Scientist: The target is a DUF7674 domain-containing protein from Sphingobacterium.

Target sequence: MMNIKQAQEIIVSVIPSVQTEILRPENVGNPLTIIRILTAYIEKMIAQACEDELGKALHLMEYMHEKGEWRLQNAVENIFVFSLDSILNACPESRRGQVTGKIPIGIYTAYVNQIYRSGS

Starting minibinder sequence: SGFELLSKEEKEFIEDFVDTQDYLRDQAIKLAKSDKPADKIRHKKTIKQARLSIKKFDEFAEEKKDEYSDLALKLYKEARKEKIKELEKADKLV

Co-folded model of the target and the binder:
């Protein structure tokens, strides 16, 4: 199981540009703030059409959801997965299909499960 | 309150609970203030997600009941009661 420290190290390695924010003392060891930072980065990469960086960040989110300790999985589901509706609706319609197609299967499954629960 | 007497794991559990509820409640309040009809639906979904999260934290606390101190379980129940009350206020905004 990947712990919060390992997740922070991987995020900084894959996405060096968020290092300063991820490693701020108030964020170290806090899964909620770490996932908020990564979610904001994903929103930025969508807005800037940075496809390679978007793909890396989405894969990293999937990895943490699949291999993370319970605290990390909780943060991914309640912050990132729950934000996907808003993220996709903010995306221009012409690009929404392409962005949706980049969402890894485990994240997309969690998203669909949230929709069915709230639709009932 | 005695929070400083808790183990690192016990503190993290309670802090994660509070942070999760505060985040979802804050999102629900923002959606309630919106004029968009779709945001009223998302408000309802956000309240439901916050209630589901409480259930999941309750299940985890039950799994840890023999491992966590009586003080930790008491402080969790107090935080839980407070967050449920706050969530009910947010629910009523729509």
């Amino acid at each position: 199981m990947m712990n919060i420290k390992q997740a922070q190290e991987i995020i900084v390695s894959v996405i060096p540009s968020v290092q300063t924010e991820i490693l701020r003392p108030e964020n170290v060891g806090n899964p909620l703030t770490i996932i908020r930072i990564l979610t904001a980065y994903i929103e930025k990469m969508i807005a800037q059409a940075c496809e390679d960086e978007l793909g890396k960040a989405l894969h990293l989110m999937e990895y943490m959801h699949e291999k993370g300790e319970w605290r990390l999985q909780n943060a991914v589901e309640n912050i990132f997965v729950f934000s996907l509706d808003s993220i996709l609706n903010a995306c221009p319609e012409s690009r929404r299909g392409q962005v949706t197609g980049k969402i890894p299967i485990g994240i997309y499954t969690a998203y669909v499960n949230q929709i069915y629960r709230s639709g009932s | 309150s005695g929070f400083e007497l808790l183990s690192k794991e016990e503190k993290e559990f309670i802090e994660d609970f509070v942070d999760t509820q505060d985040y979802l409640r804050d999102q629900a309040i923002k959606l309630a203030k919106s004029d968009k009809p779709a945001d009223k639906i998302r408000h309802k979904k956000t309240i439901k997600q916050a209630r589901l999260s409480i259930k999941k934290f309750d299940e985890f606390a039950e799994e840890k009941k023999d491992e966590y101190s009586d003080l930790a379980l008491k402080l969790y129940k107090e935080a839980r009661k407070e967050k449920i009350k706050e969530l009910e206020k947010a629910d009523k905004l729509v």

All structures and binding outcomes here are computed predictions, and none is a laboratory measurement.

What happens with D16E and Y23W together, in the binder's first helix?

Colleague: Predicted affinity is much lower. E16 keeps the aspartate's contact with target L32 and its salt bridge to R71, and adds a hydrogen bond to N74. W23 lies against target R36 and I79, as the tyrosine does. These contacts don't explain the drop, and neither substitution can be singled out.

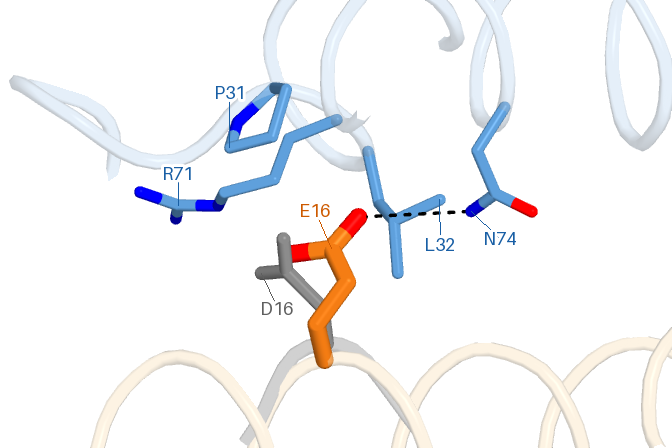
Binder substitution D16E near target P31, L32, R71 and N74, with the old side chain gray, the new one orange and target residues blue. Throughout, dashed lines are the polar contacts of just the one model drawn; only those that persist from model to model count as bonds in the text.

Scientist: And Q49M, in the second helix?

Colleague: That mutant has lower predicted affinity. The parent's glutamine hydrogen-bonds to target N78 while resting on F82. Methionine retains F82 and reaches Q114, but has no comparable polar group for N78. The lost bond probably outweighs the added packing.

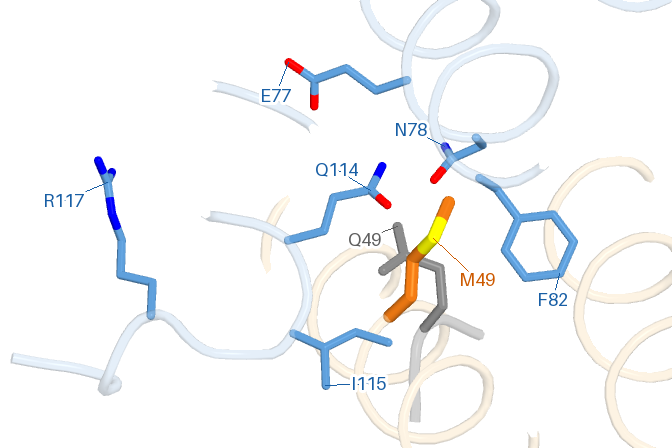
Q49M, with target N78, F82 and Q114.

Scientist: What about K48E with S53E, both in the second helix?

Colleague: Predicted affinity falls sharply, and the mutant cannot be placed reliably on the target. In the parent, K48 donates a hydrogen bond to the backbone of target S118, which glutamate could not do, and S53 only grazes N74 and N78. Added negative charge or crowding may be responsible, but the new contacts are unknown.

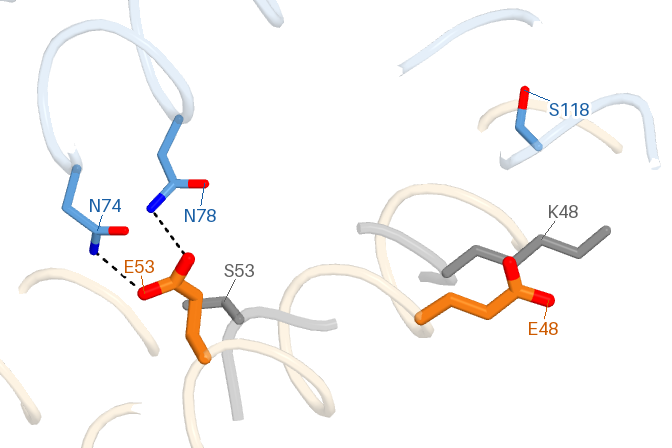
S53E and K48E, with target N74, N78 and S118.

Scientist: How does F60Y, further along that helix, compare with the parent?

Colleague: Predicted affinity is essentially unchanged. Either ring rests on target W70, and the added hydroxyl finds no partner on the target. The parent keeps F60.

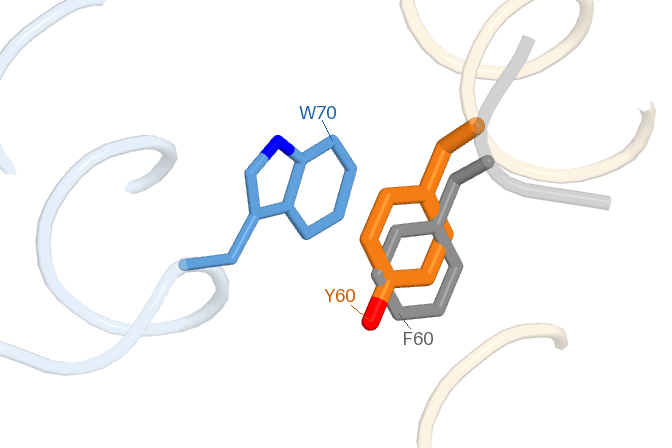
F60Y beside target W70.

Scientist: What does T20S do in the first helix?

Colleague: It gives much lower predicted affinity. Threonine hydrogen-bonds to target N74 and fits against N78, while serine keeps only the bond. Other contacts shift, with binder D16 leaving target L32 and binder S53 bonding to N78. I infer that threonine's methyl group helps seat this helix.

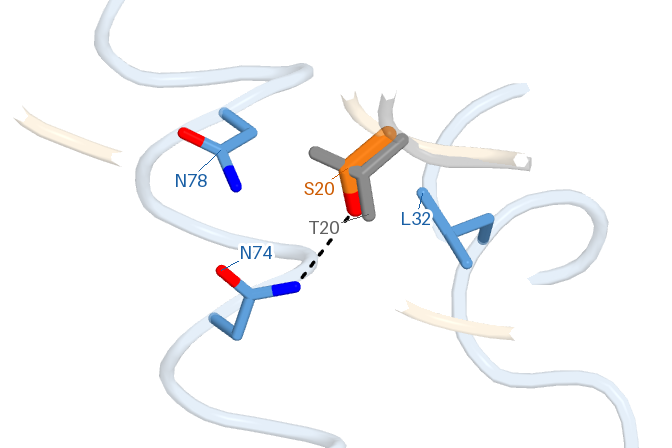
T20S among target L32, N74 and N78.

Scientist: Suppose we combine L24Y and T46F, one in each helix.

Colleague: Predicted affinity is far lower, and no trustworthy binding arrangement emerges. The parent's L24 and T46 both contact target F82. Two bulky rings might overfill the space around it, though either substitution alone could be the cause.

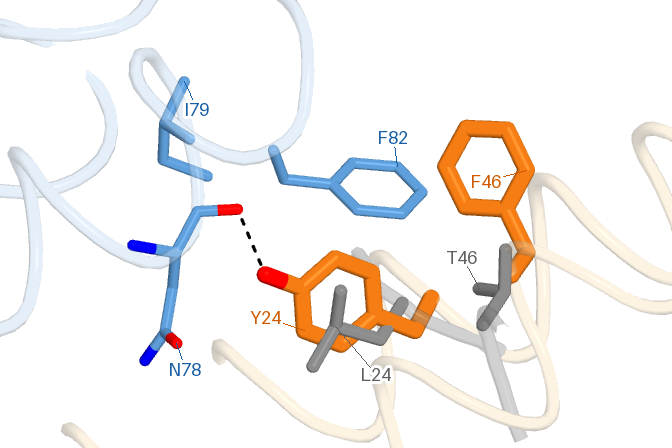
L24Y and T46F, with target N78, I79 and F82.

Scientist: And S53T with F60R?

Colleague: Predicted affinity is higher, so this mutant becomes the parent. Where serine only brushes target N74 and N78, T53 forms a hydrogen bond to N78. R60 takes over the contact with target W70, and arginine's flat, charged end is chemically well suited to an aromatic ring. Either or both could supply the gain.

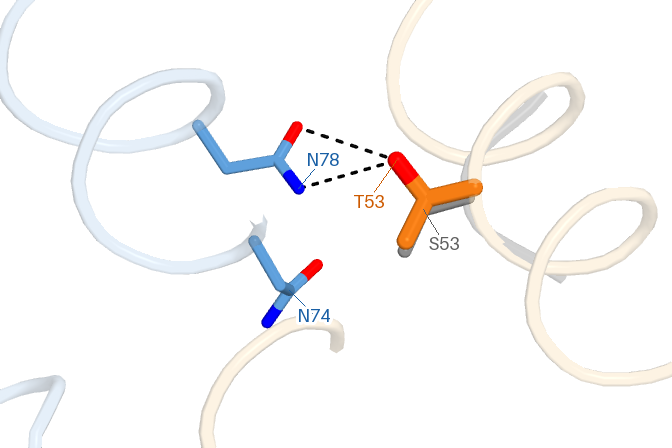
S53T beside target N74 and N78.

Scientist: From that parent, what does R42L do in the second helix?

Colleague: It lowers predicted affinity. Arginine forms a salt bridge with target D85, which the shorter, uncharged leucine scarcely reaches. Binder K45 pairs with D85 instead, but apparently doesn't make up for the arginine.

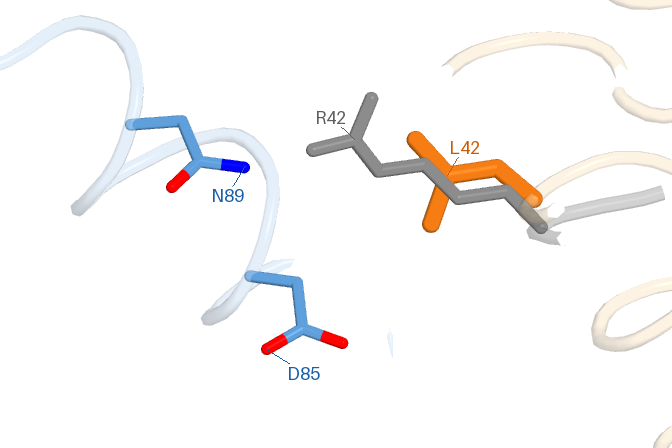
R42L near target D85 and N89.

Scientist: How about E12Y, early in the first helix?

Colleague: There is no real change in predicted affinity. Glutamate both lies against target R71 and forms a salt bridge with it, whereas tyrosine only lies against it. Perhaps the ring compensates, or the bridge is worth little. E12 stays.

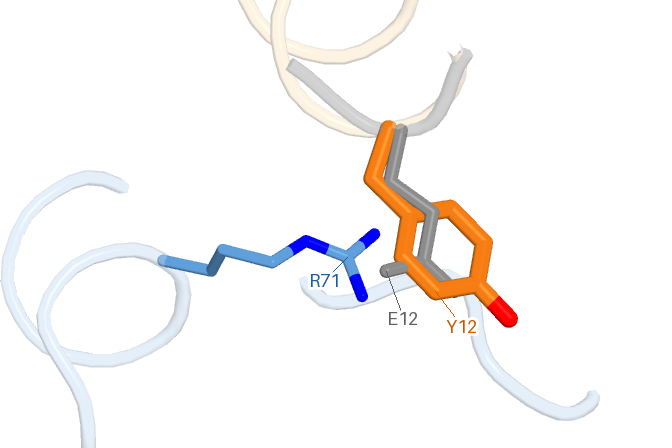
E12Y beside target R71.

Scientist: What comes of pairing K48Y with R60E?

Colleague: A large drop in predicted affinity. Y48 keeps the lysine's contact with target S118 and adds R117, while E60 still touches W70. The contacts offer no clear cause. Both substitutions remove a positive charge, and glutamate may suit tryptophan's electron-rich face poorly, but their effects can't be separated.

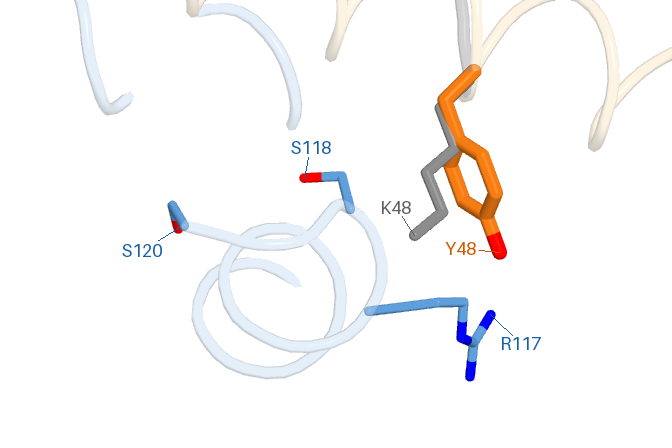
K48Y with target R117, S118 and S120.

Scientist: And T53A with R60H?

Colleague: Predicted affinity is lower than the parent's. Alanine lacks a hydroxyl, so the hydrogen bond to target N78 disappears. H60 stays against target W70, and binder D19 gains a bond to target N30. Losing the N78 bond is a plausible cause, though the histidine may contribute.

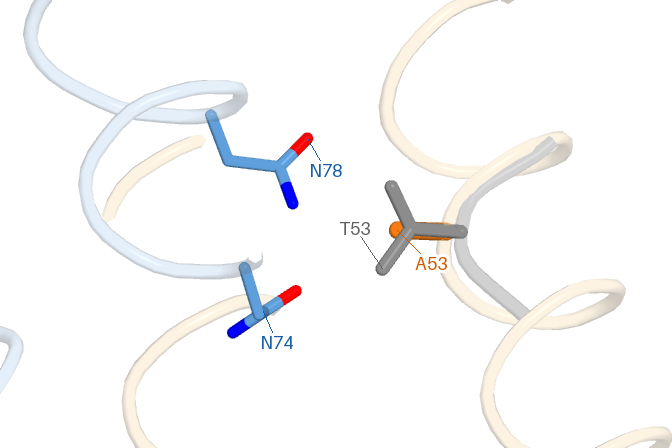
T53A beside target N74 and N78.

Scientist: What does D16T do on its own?

Colleague: It raises predicted affinity and is carried forward. Aspartate touches target L32 and forms a salt bridge with R71, while threonine nestles against W70 and R71. A compact, neutral side chain seems to fit better here. The second helix adjusts too: binder R42 gives up target D85 to lie on F82 and hydrogen-bond to its backbone. Binder L24 loses contact with target F82, and binder K45 with target S118.

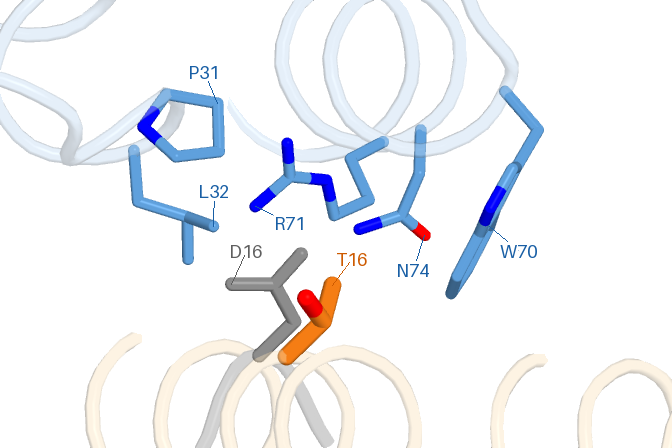
D16T among target L32, W70, R71 and N74.

Scientist: With that as the parent, what about L52A in the second helix?

Colleague: Predicted affinity stays about level. Leucine leans on target R117, which alanine hardly touches. Meanwhile binder Q49 gains a hydrogen bond to R117, and binder K56 is no longer close to its like charge. Either the leucine matters little or these changes offset its loss. L52 remains.

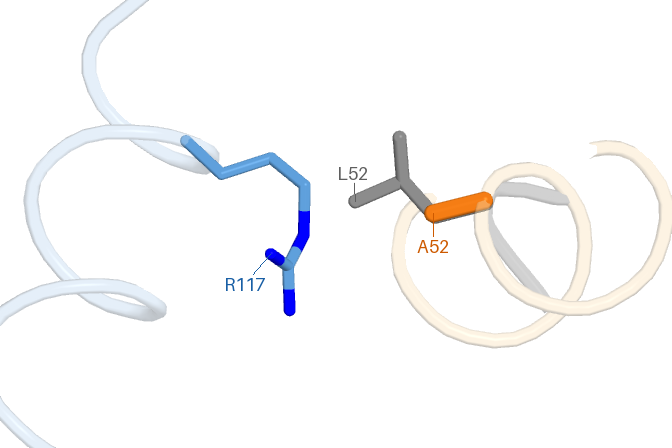
L52A beside target R117.

Scientist: And T46N?

Colleague: Here predicted affinity is lower. Both side chains contact target F82, but in the mutant binder R42 stops packing against that ring while binder L24 returns to it. Asparagine's polar amide may be a poorer neighbor for phenylalanine than threonine's methyl group.

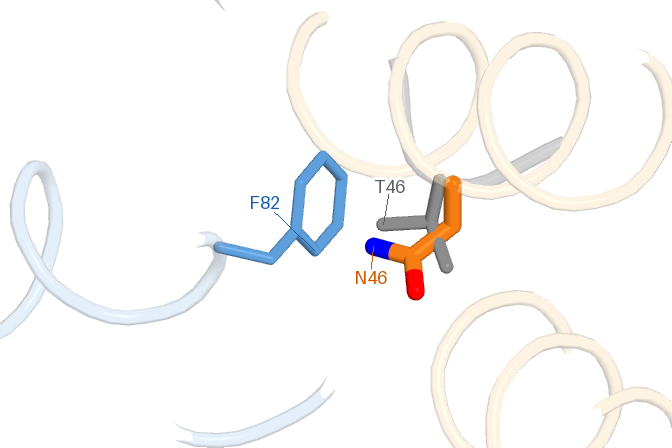
T46N beside target F82.

Scientist: What happens with T20K plus K45Y?

Colleague: Predicted affinity is much lower, and where the mutant sits is uncertain. In the parent, T20 fits against target N74 and N78, and K45 forms a salt bridge with target D85. A long lysine may not fit the threonine's place, and tyrosine cannot supply the charge for D85. Both explanations are tentative.

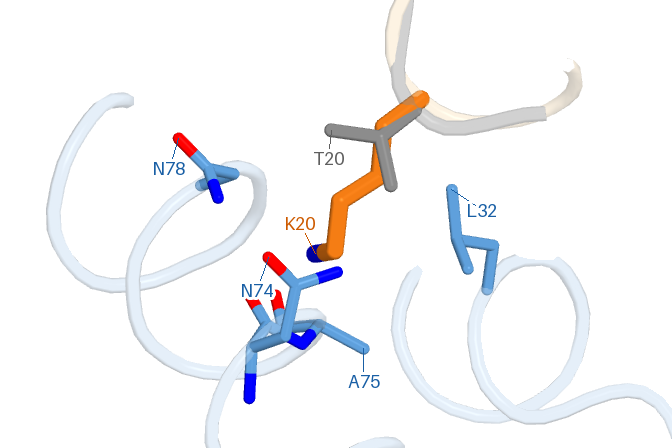
T20K, laid onto the parent's pose, with target L32, N74, A75 and N78.

Scientist: How does Q49Y fare?

Colleague: Its predicted affinity is far below the parent's. Tyrosine preserves glutamine's hydrogen bond to target N78 and its contact with F82, and adds a bond to Q114. However, binder R42 loses both its packing on F82 and its bond to that backbone, while binder L24 regains the ring. A rigid, bulky side chain may disturb its neighbors, so bonding to N78 is evidently not enough.

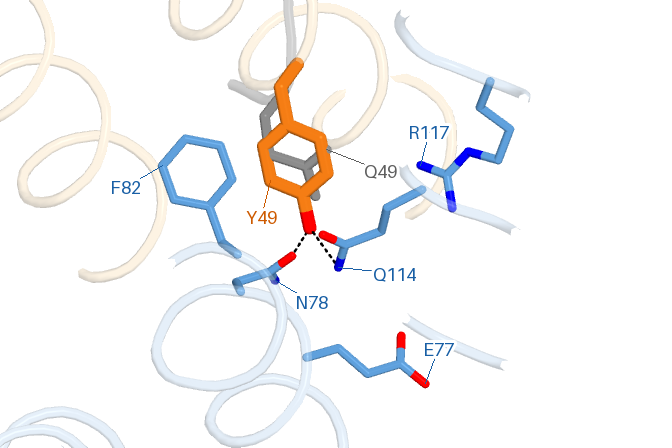
Q49Y among target N78, F82 and Q114.

Scientist: What about Y23Q with L52I?

Colleague: Predicted affinity goes down. Tyrosine spans target R36 and I79, whereas Q23 hydrogen-bonds to R36 and touches L32, leaving I79. Binder D19 also loses target L32. I52 contacts target R117 just as leucine does. Since position 52 tolerates alanine, I suspect the missing ring, though this mutant doesn't isolate it.

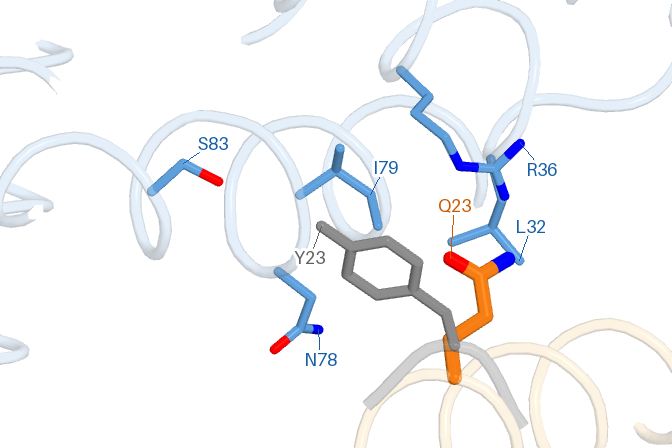
Y23Q with target L32, R36 and I79.

Scientist: And I14V in the first helix with Q49R?

Colleague: Predicted affinity is higher, and both substitutions are kept. Neither side chain at 14 has a lasting contact with the target. R49 keeps glutamine's bond to target N78 and its contact with F82, and extends to Q114. Binder L24 regains target F82, K48 loses a bond to the backbone of target R117, and K56 loses both its salt bridge to target E77 and its closeness to R117. Arginine can donate hydrogen bonds, unlike methionine, and flex, unlike tyrosine's ring. That may explain the gain, but V14 could contribute indirectly.

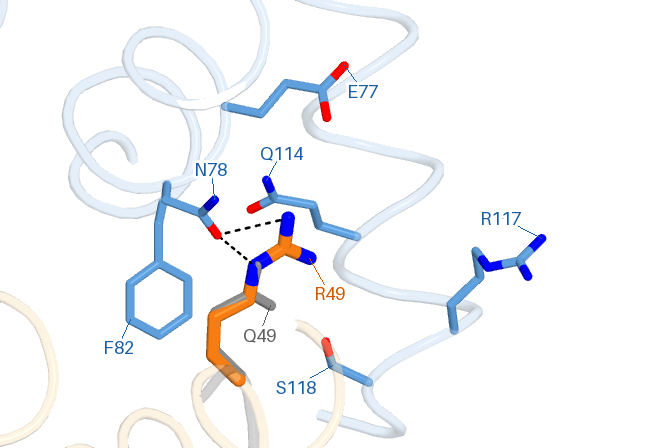
Q49R among target E77, N78, F82, Q114 and R117.

Scientist: Which design is best overall?

Colleague: That last mutant, which carries I14V, D16T, Q49R, S53T and F60R. Its predicted affinity is much higher than the starting design's, and its interface is modelled with confidence.

Final sequence: SGFELLSKEEKEFVETFVDTQDYLRDQAIKLAKSDKPADKIRHKKTIKRARLTIKKFDERAEEKKDEYSDLALKLYKEARKEKIKELEKADKLV

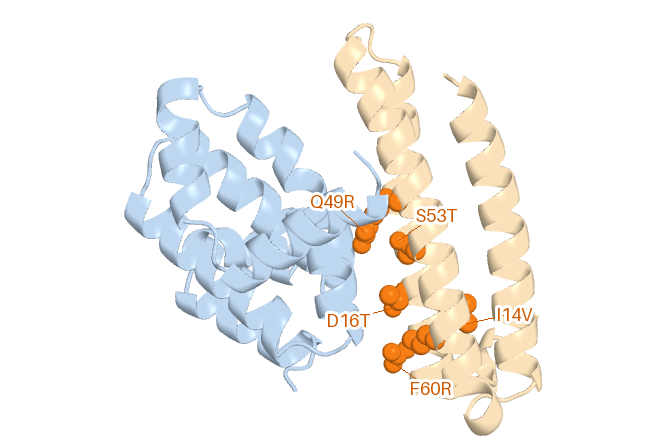
The final complex, with the target pale blue, the binder pale orange and side chains that differ from the start as orange spheres.

Scientist: So what does this target want from a binder?

Colleague: The predictions favor small threonines and hydrogen-bond donors around the target's N74 and N78. Binder T20 bonds to N74 and packs against N78, while R49 and T53 both bond to N78, though each of those two arrives alongside another substitution.

Aromatic residues flank that polar center. Target F82 is surrounded by binder L24, R42, T46 and R49, where the favored pattern is modest side chains at 24 and 46 and long, flexible donors at 42 and 49. Target W70 meets binder F13, T16, F57 and R60, with threonine preferred to aspartate at 16 and either a ring or arginine workable at 60. Binder Y23 covers target R36 and I79 with its ring, and binder D19 touches target L32. Positions 12 and 52 appear more forgiving.

The predictions argue against serine at 20, leucine at 42, asparagine at 46, and methionine or tyrosine at 49. Less certainly, because the evidence comes from paired substitutions, they discourage added bulk at 20, 24 and 46, replacing Y23, and glutamate at 48, 53 or 60.